Mutating a minibinder against ureidoglycolate hydrolase

The target is ureidoglycolate hydrolase from Cyanophyceae: MGDLQDLIASTLTPAAFAPFGFVIQPQPDADPWQPGDAELHFRGGPPRLYLMTLPPRGLALSELARHRLVSQALGAIDSPDWFLVVARPDHPADRPFDPATDLHAFRIPSRRLVVLHPGTWHAGPLFEGPGERVFLNLESRTTNLDDRTLLPIGGSGRCVVVSDAAVGRH

The starting binder is: MNIDDMTREEQIEFTEERIADTAAQIQRLVDALAAERASSNADPEAIQSIEEQILSYRFYKRFLEEELAELQA

The predicted pose of the binder on its target:
Amino acid sequence: MGDLQDLIASTLTPAAFAPFGFVIQPQPDADPWQPGDAELHFRGGPPRLYLMTLPPRGLALSELARHRLVSQALGAIDSPDWFLVVARPDHPADRPFDPATDLHAFRIPSRRLVVLHPGTWHAGPLFEGPGERVFLNLESRTTNLDDRTLLPIGGSGRCVVVSDAAVGRH
Amino acid sequence: MNIDDMTREEQIEFTEERIADTAAQIQRLVDALAAERASSNADPEAIQSIEEQILSYRFYKRFLEEELAELQA
């Protein structure tokens, strides 16, 4: 049992991310709905779309959060790769995460959004310094008031995301 | 609104509604996939995108079904 375990990040792909949500990639501008568009679910309040300025808190994490009423969207506005750690929506809220089996780390390139299934557990955006970064966040106006559940990593442990960039392949 | 503030019966109804909505979306995507595959100008990237969306919705539907089963147990 290590309190600080490595989570090897995979580069984001839609197939690998599918249990957790959708990946939105750039596509030609078109009027009708396109297959690359995500259908969004909102209950419990109107959508809230905003830009978050976040300090660099590093790649370590000790807990994940979930939102069960909304399809949360996240993406970097003006920065290079960033990281997100996720767990399946069906992970029970009363069983702390086992990093080896329950947690999945993704390296997320620029020009992508992720849209989480309602209930997907997540930690992030995770990134290293030196500067602050800006992220698009879509949720509801009340998500952080009445639709946020936190759950720790087991054994009071912490994980550190390790990039797959040194290996460079997927 | 917080799901945990709902009664068990309200949570069941909410979850059933979400399952039905997700199933309808899957069916729309299945129909779109069939139409794209039948097209004389079928686009492999469009096919892949539709398949990836279906996969994501099927995972979500499965999560909802598991949650419904727990609520009804």

Every structure and binding outcome here comes from computation, and none from experiment.

1. Should p.Asn2Thr, p.Ile3Leu, p.Gln53Asn and p.Phe59Tyr make the starting binder bind worse? Its Asn2 hydrogen-bonds to target Asp146, Ile3 rests on target Arg68 and Leu69, Gln53 bonds to the target backbone at Pro35 and Asp37, and Phe59 covers target Ala18 and Pro19. Yes, predicted binding is far worse, so the start remains the incumbent, our best design so far. The mutant cannot be placed reliably. A shorter Asn53 might miss its backbone partners, but no mutation can be singled out.

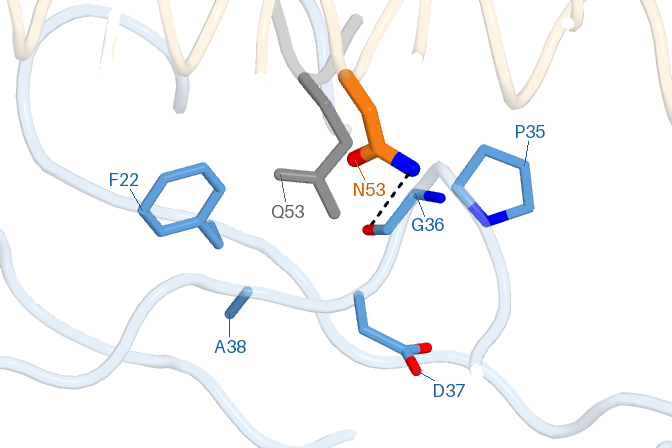
Binder p.Gln53Asn near target Phe22, Pro35 and Asp37, with the old side chain gray, the new one orange and target residues blue. Only one of the repeated predictions is pictured each time, with dashes for its possible hydrogen bonds; the text counts only contacts that most of the models share.

2. Would p.Gln53Lys and p.Phe59Asp hurt, where binder Gln53 lies against target Phe22 and Pro35, and binder Phe59 against target Ala18 and Pro19? Yes, they are predicted to hurt badly, and the incumbent stays. No dependable binding arrangement emerges. Both mutations bring charge to largely nonpolar surfaces, which probably cannot repay the cost of stripping away its water.

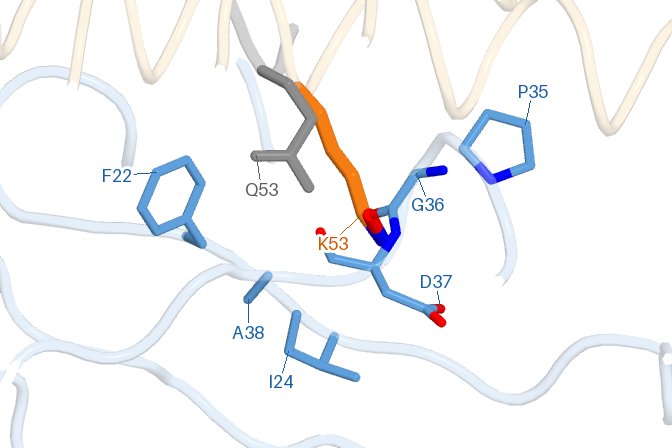
Binder p.Gln53Lys near target Phe22, Ile24 and Pro35.

3. With p.Phe59Ala and p.Phe63Leu, would the binder hold on more firmly? Its Phe59 covers target Ala18 and Pro19, while its Phe63, a turn along the second helix, meets target Pro89 and Asp90. No, the modelled hold is far weaker, and we keep neither. The mutant's placement is uncertain, but shrinking neighboring aromatic side chains plausibly removes too much packing surface.

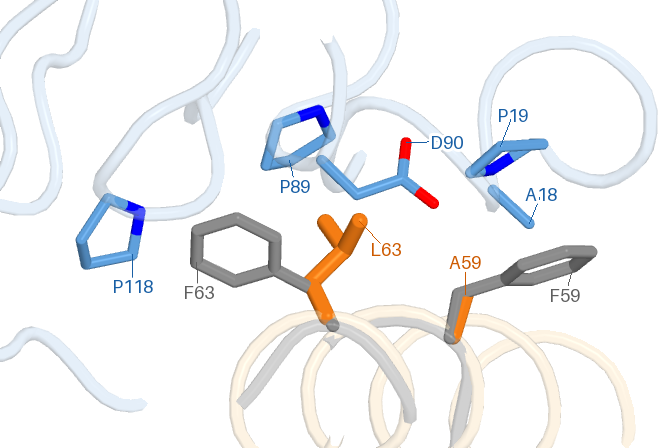
Binder p.Phe63Leu and p.Phe59Ala, overlaid on the earlier pose, near target Ala18, Pro19, Pro89 and Asp90.

4. Are p.Ile3Glu and p.Glu52Lys a gain or a loss? Binder Ile3, in the opening loop, touches target Arg68 and Leu69, and binder Glu52 touches target Pro14. Seemingly a large loss in predicted binding, so both are dropped. There is no trustworthy complex to inspect. Glutamate may suit the target's leucine poorly despite the nearby arginine, though the charge reversal at binder position 52 could also be responsible.

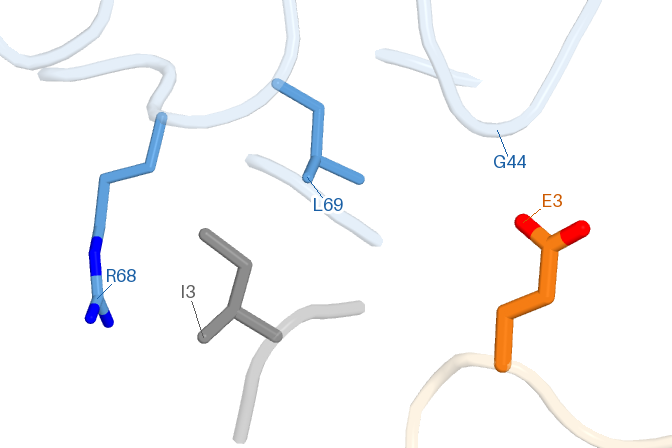
Binder p.Ile3Glu, overlaid on the earlier pose, near target Gly44, Arg68 and Leu69.

5. Is the combination of p.Ser49Lys and p.Tyr57His neutral? Binder Ser49 grazes target Pro35 and Gly36, while binder Tyr57 leans on target Phe22 and hydrogen-bonds to the backbone of target Glu39. No, it is predicted to be beneficial, and this mutant becomes the incumbent. Its His57 fits against target Phe22 and Glu39, its Lys49 brushes target Pro26 and Gln27, and its Tyr60 gains contact with target His41. The smaller ring may seat the helix better, and lysine may suit the acidic neighborhood.

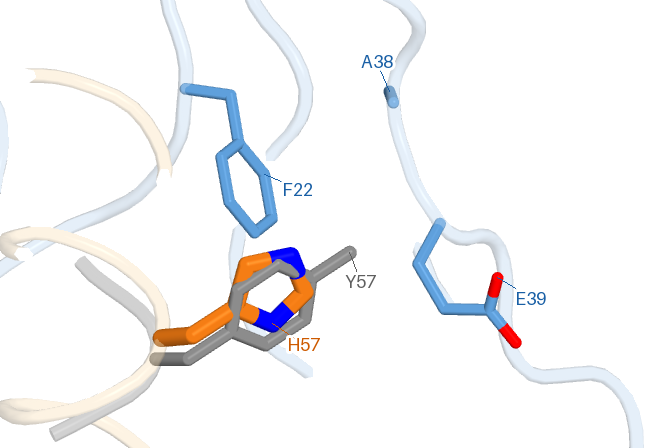
Binder p.Tyr57His near target Phe22, Ala38 and Glu39.

6. Should a mutant with p.Phe14Ala and p.Asp21Leu bind worse than the incumbent? On the binder's first helix, Phe14 contacts target Arg43 and Leu69, and Asp21 only just reaches target His41. Yes, far worse in the prediction, and it is set aside. It finds no convincing position on the target. Losing the ring may leave a gap, while leucine gives up a negative charge near a histidine and an arginine.

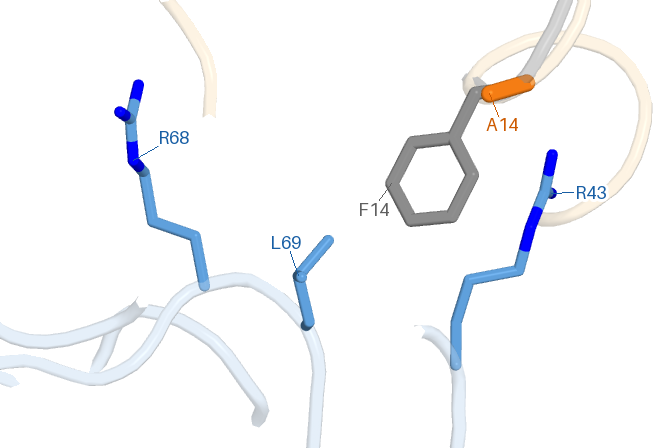
Binder p.Phe14Ala, overlaid on the earlier pose, near target Arg43, Arg68 and Leu69.

7. Would p.Asp4Tyr, p.Ser56Gly, p.His57Met and p.Phe59Leu hurt how the binder sticks? Its Asp4 forms a salt bridge with target Arg68, Ser56 hydrogen-bonds to target Gly21 and His117, His57 meets target Phe22 and Glu39, and Phe59 covers target Ala18 and Pro19. Yes, the expected harm is large, and the incumbent stands. The new contacts are unresolved. A lost charge pair, a helix loosened by glycine and reduced aromatic packing are all possible causes.

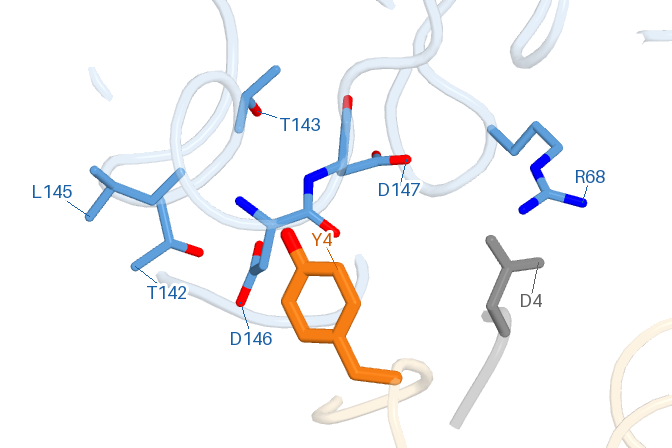
Binder p.Asp4Tyr, overlaid on the earlier pose, near target Arg68, Leu145 and Asp146.

8. Would p.Ile3Val and p.Arg18Met give a firmer hold? Binder Ile3 sits on target Arg68 and Leu69, while binder Arg18 touches target His41 and bonds to the backbone of target Leu69. Yes, the predicted hold is far firmer, and both are carried forward. Val3 keeps the same partners, and Met18 lies against target Arg43 and Pro118. Binder Asn2 gains hydrogen bonds with target Asp146, Arg148 and Thr149, although some packing elsewhere is lost. Removing positive charge near the target's arginines may help, as may letting the loop settle around a smaller side chain.

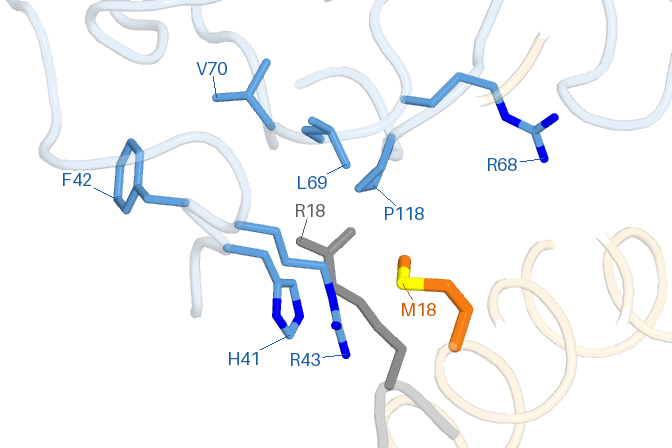
Binder p.Arg18Met near target His41, Arg43, Leu69 and Pro118.

9. Do p.Phe14Val, p.Glu52Trp, p.Gln53Met and p.Glu67Asp amount to a gain or a loss? The binder's Phe14 touches target Leu69, Glu52 target Pro14, and Gln53 target Phe22 and Gly36, while Glu67 pairs with target Arg68. A loss, by the prediction, so none is kept. Trp52, Met53 and Asp67 retain those partners, but Val14 has no lasting contact, and binder Met18 and Tyr60 leave target Pro118 and Pro89, respectively. Thinner packing may explain the decline.

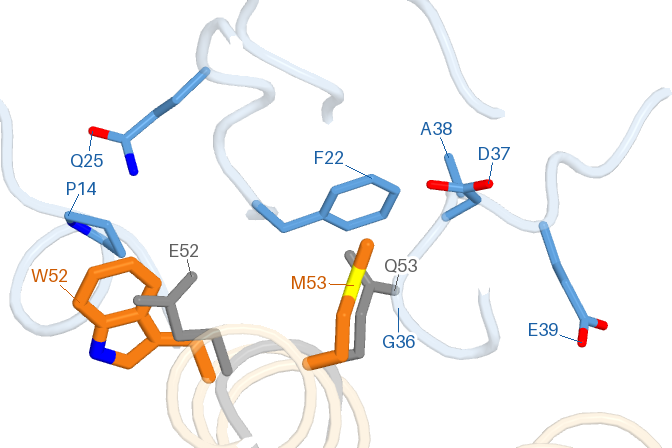
Binder p.Gln53Met and p.Glu52Trp near target Pro14, Phe22, Gly36 and Ala38.

10. Are p.Ala32Glu and p.Ser56Ala neutral for binding? Binder Ala32 rests on target Pro35, and binder Ser56 hydrogen-bonds to target His117 and the target backbone at Ala18 and Gly21. No, they are computed to be strongly detrimental, and the incumbent stays. Glu32 makes no consistent contact. Ala56 fits against target Ala18 and Phe22 and keeps its backbone bond to target His117, but the hydroxyl's bonds vanish. That loss probably matters, though binder Lys49 also loses a salt bridge to target Asp37.

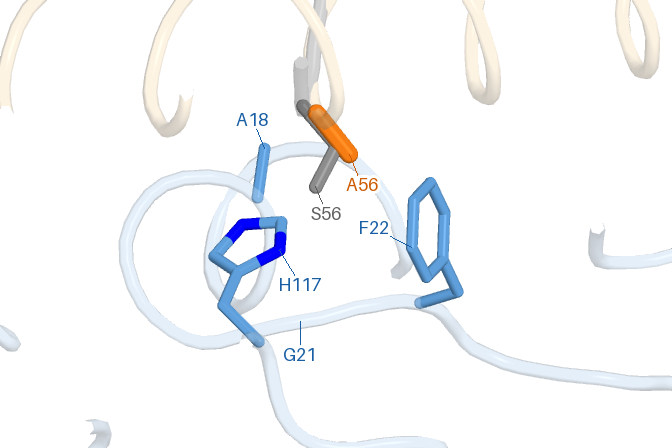
Binder p.Ser56Ala near target Ala18, Gly21, Phe22 and His117.

11. Should we expect worse binding from p.Phe14Tyr and p.Glu66Arg? Binder Phe14 touches target Leu69, and binder Glu66 pairs with target Arg88 while sitting near the like charge of target Asp90. No, predicted binding is about the same, and the incumbent is retained. Tyr14 lies against target Arg68 and bonds to its backbone, whereas Arg66 faces the positive target Arg88. The effects may cancel, or both may be small.

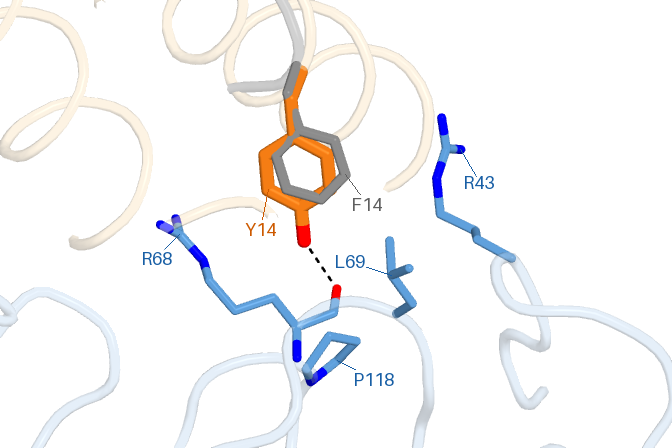
Binder p.Phe14Tyr near target Arg43, Arg68, Leu69 and Pro118.

12. Would p.Asn2Ser and p.Val3Leu do harm? Binder Asn2 hydrogen-bonds to target Asp146, Arg148 and Thr149, and binder Val3 contacts target Arg68 and Leu69. Yes, predicted binding suffers greatly, and both are discarded. Leu3 keeps its partners, but Ser2 merely touches target Asp146, and binder Asp4 loses its links to target Arg66, Ala93 and Thr149. The loop appears to work as a unit, so disturbing one part loosens its neighbors.

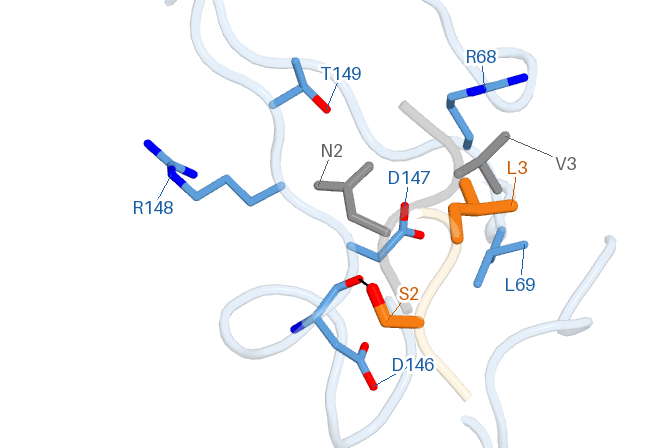
Binder p.Asn2Ser and p.Val3Leu near target Arg68, Leu69, Asp146 and Thr149.

13. Would the binder grip more firmly with p.Asn2Ser and p.Phe59Ala? Its Asn2 ties the loop to target Asp146, Arg148 and Thr149, and its Phe59 covers target Ala18 and Pro19. No, far less firmly as modelled, leaving the incumbent in place. Ser2 only skims target Asp146 and Thr149, and Ala59 scarcely reaches its former partners. Both side chains seem too short, though neither mutation is tested alone.

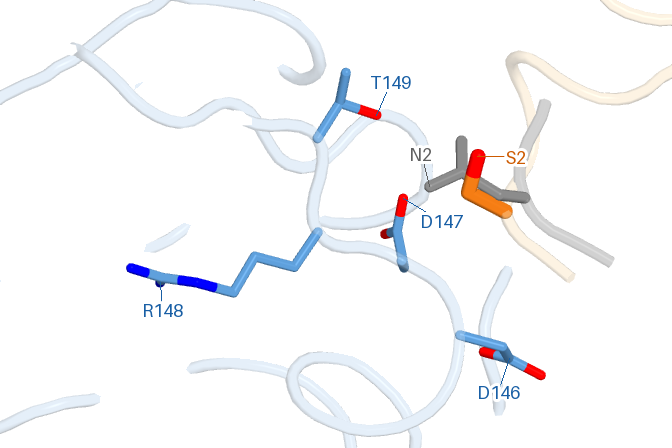
Binder p.Asn2Ser near target Asp146, Asp147, Arg148 and Thr149.

14. Would you call p.Ala46Lys with p.Phe59Tyr a gain or a loss? Binder Ala46 grazes target Gln34, and binder Phe59 lies over target Ala18 and Pro19. Seemingly neither: the prediction is a wash, and the incumbent continues. Lys46 finds no stable partner, while Tyr59 preserves the ring's packing. Either aromatic residue appears acceptable here, suggesting that the first mutant's trouble lies in its other mutations.

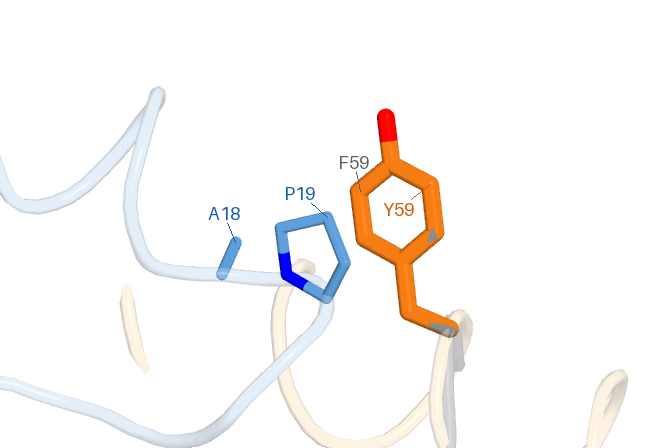
Binder p.Phe59Tyr near target Ala18 and Pro19.

15. Is the set p.Asp21Glu, p.Ala46Ile, p.Glu51Gln and p.Glu70Arg neutral? Binder Asp21 now pairs with target Arg43 and binder Ala46 brushes target Gln34, while binder Glu51 and Glu70 have no regular target partners. No, it is predicted to be beneficial, giving a new incumbent. Glu21 keeps the salt bridge and adds a hydrogen bond to target His41, which binder Met18 and Thr22 now also reach. Arg70 bonds to both the charge and the backbone of target Asp90, whereas Ile46 and Gln51 make little or no contact. Longer reach at 21 and complementary charge at 70 are the likeliest contributors.

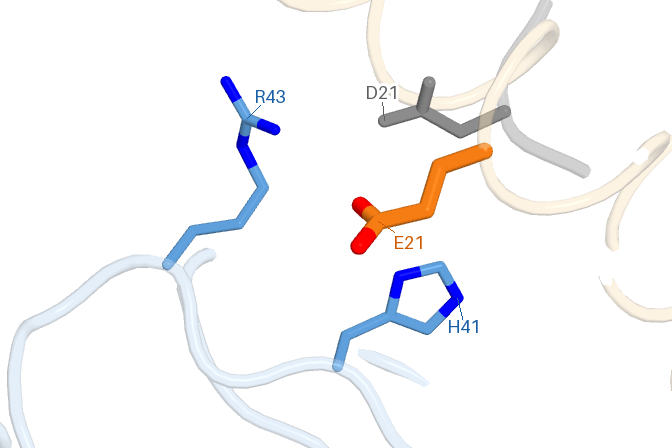
Binder p.Asp21Glu near target His41 and Arg43.

16. Should p.Phe63Lys and p.Glu67Leu leave binding worse? Binder Phe63 nestles among target Pro19, Arg88, Pro89 and Asp90, and binder Glu67 forms a salt bridge with target Arg68. Yes, it is predicted to be worse, and neither is kept. Lys63 retains only target Asp90, and Leu67 makes glancing contact with target Arg68 and Asp90. Binder Glu66 also loses its bridge to target Arg88. A new hydrogen bond from binder Gln11 to target Arg68 apparently cannot offset the lost packing and charge pairs.

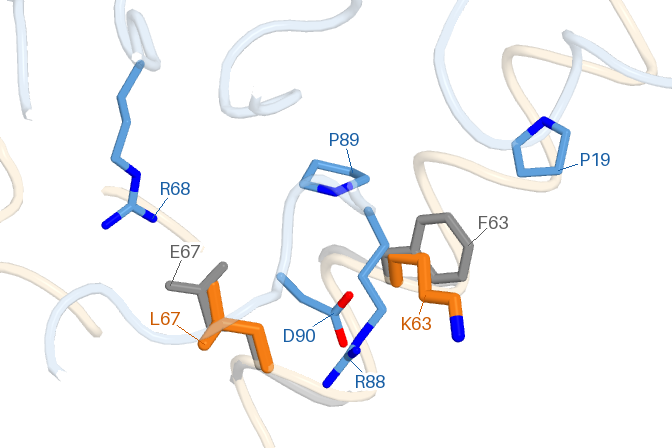
Binder p.Phe63Lys and p.Glu67Leu near target Pro19, Arg68, Arg88, Pro89 and Asp90.

The best design overall is mutant 15, which also inherits the mutations of mutants 5 and 8 and is predicted to bind far better than the start: MNVDDMTREEQIEFTEEMIAETAAQIQRLVDALAAERASSNADPEIIQKIQEQILSHRFYKRFLEEELARLQA

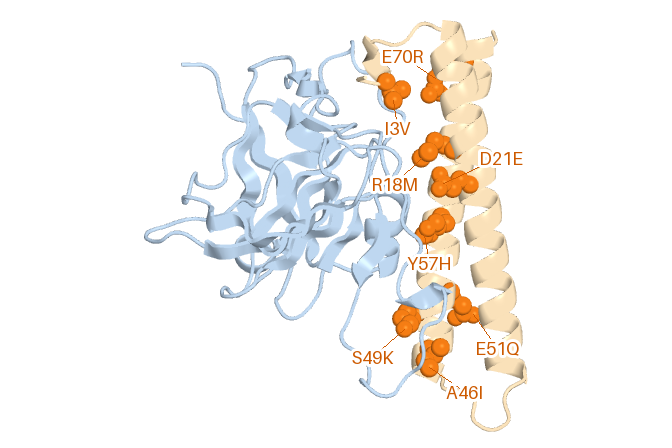
The whole final complex, with the target pale blue, the binder pale orange and side chains that differ from the start as orange spheres.

What, then, does this target want? In the binder's opening loop, the predictions favor Asn2 for hydrogen bonds around target Asp146 and Thr149, a compact nonpolar Val3 against target Leu69, and acidic Asp4 by target Arg66 and Arg68. On the first helix they favor an aromatic ring at 14, uncharged Met18, and glutamates at 17 and 21 facing target Arg43.

On the binder's second helix, they favor Gln53 and His57 against target Phe22, the small hydroxyl of Ser56 against the target backbone, and aromatic rings at 59, 60 and 63 over the target's prolines. Binder Lys49, Glu67 and Arg70 complement target Asp37, Arg68 and Asp90, respectively. Since the mutations come in groups and some positions are never varied, these preferences remain inferences. The predictions argue against shrinking the aromatic side chains, putting charge on nonpolar patches, and giving up the hydrogen bonds of binder Asn2 and Ser56.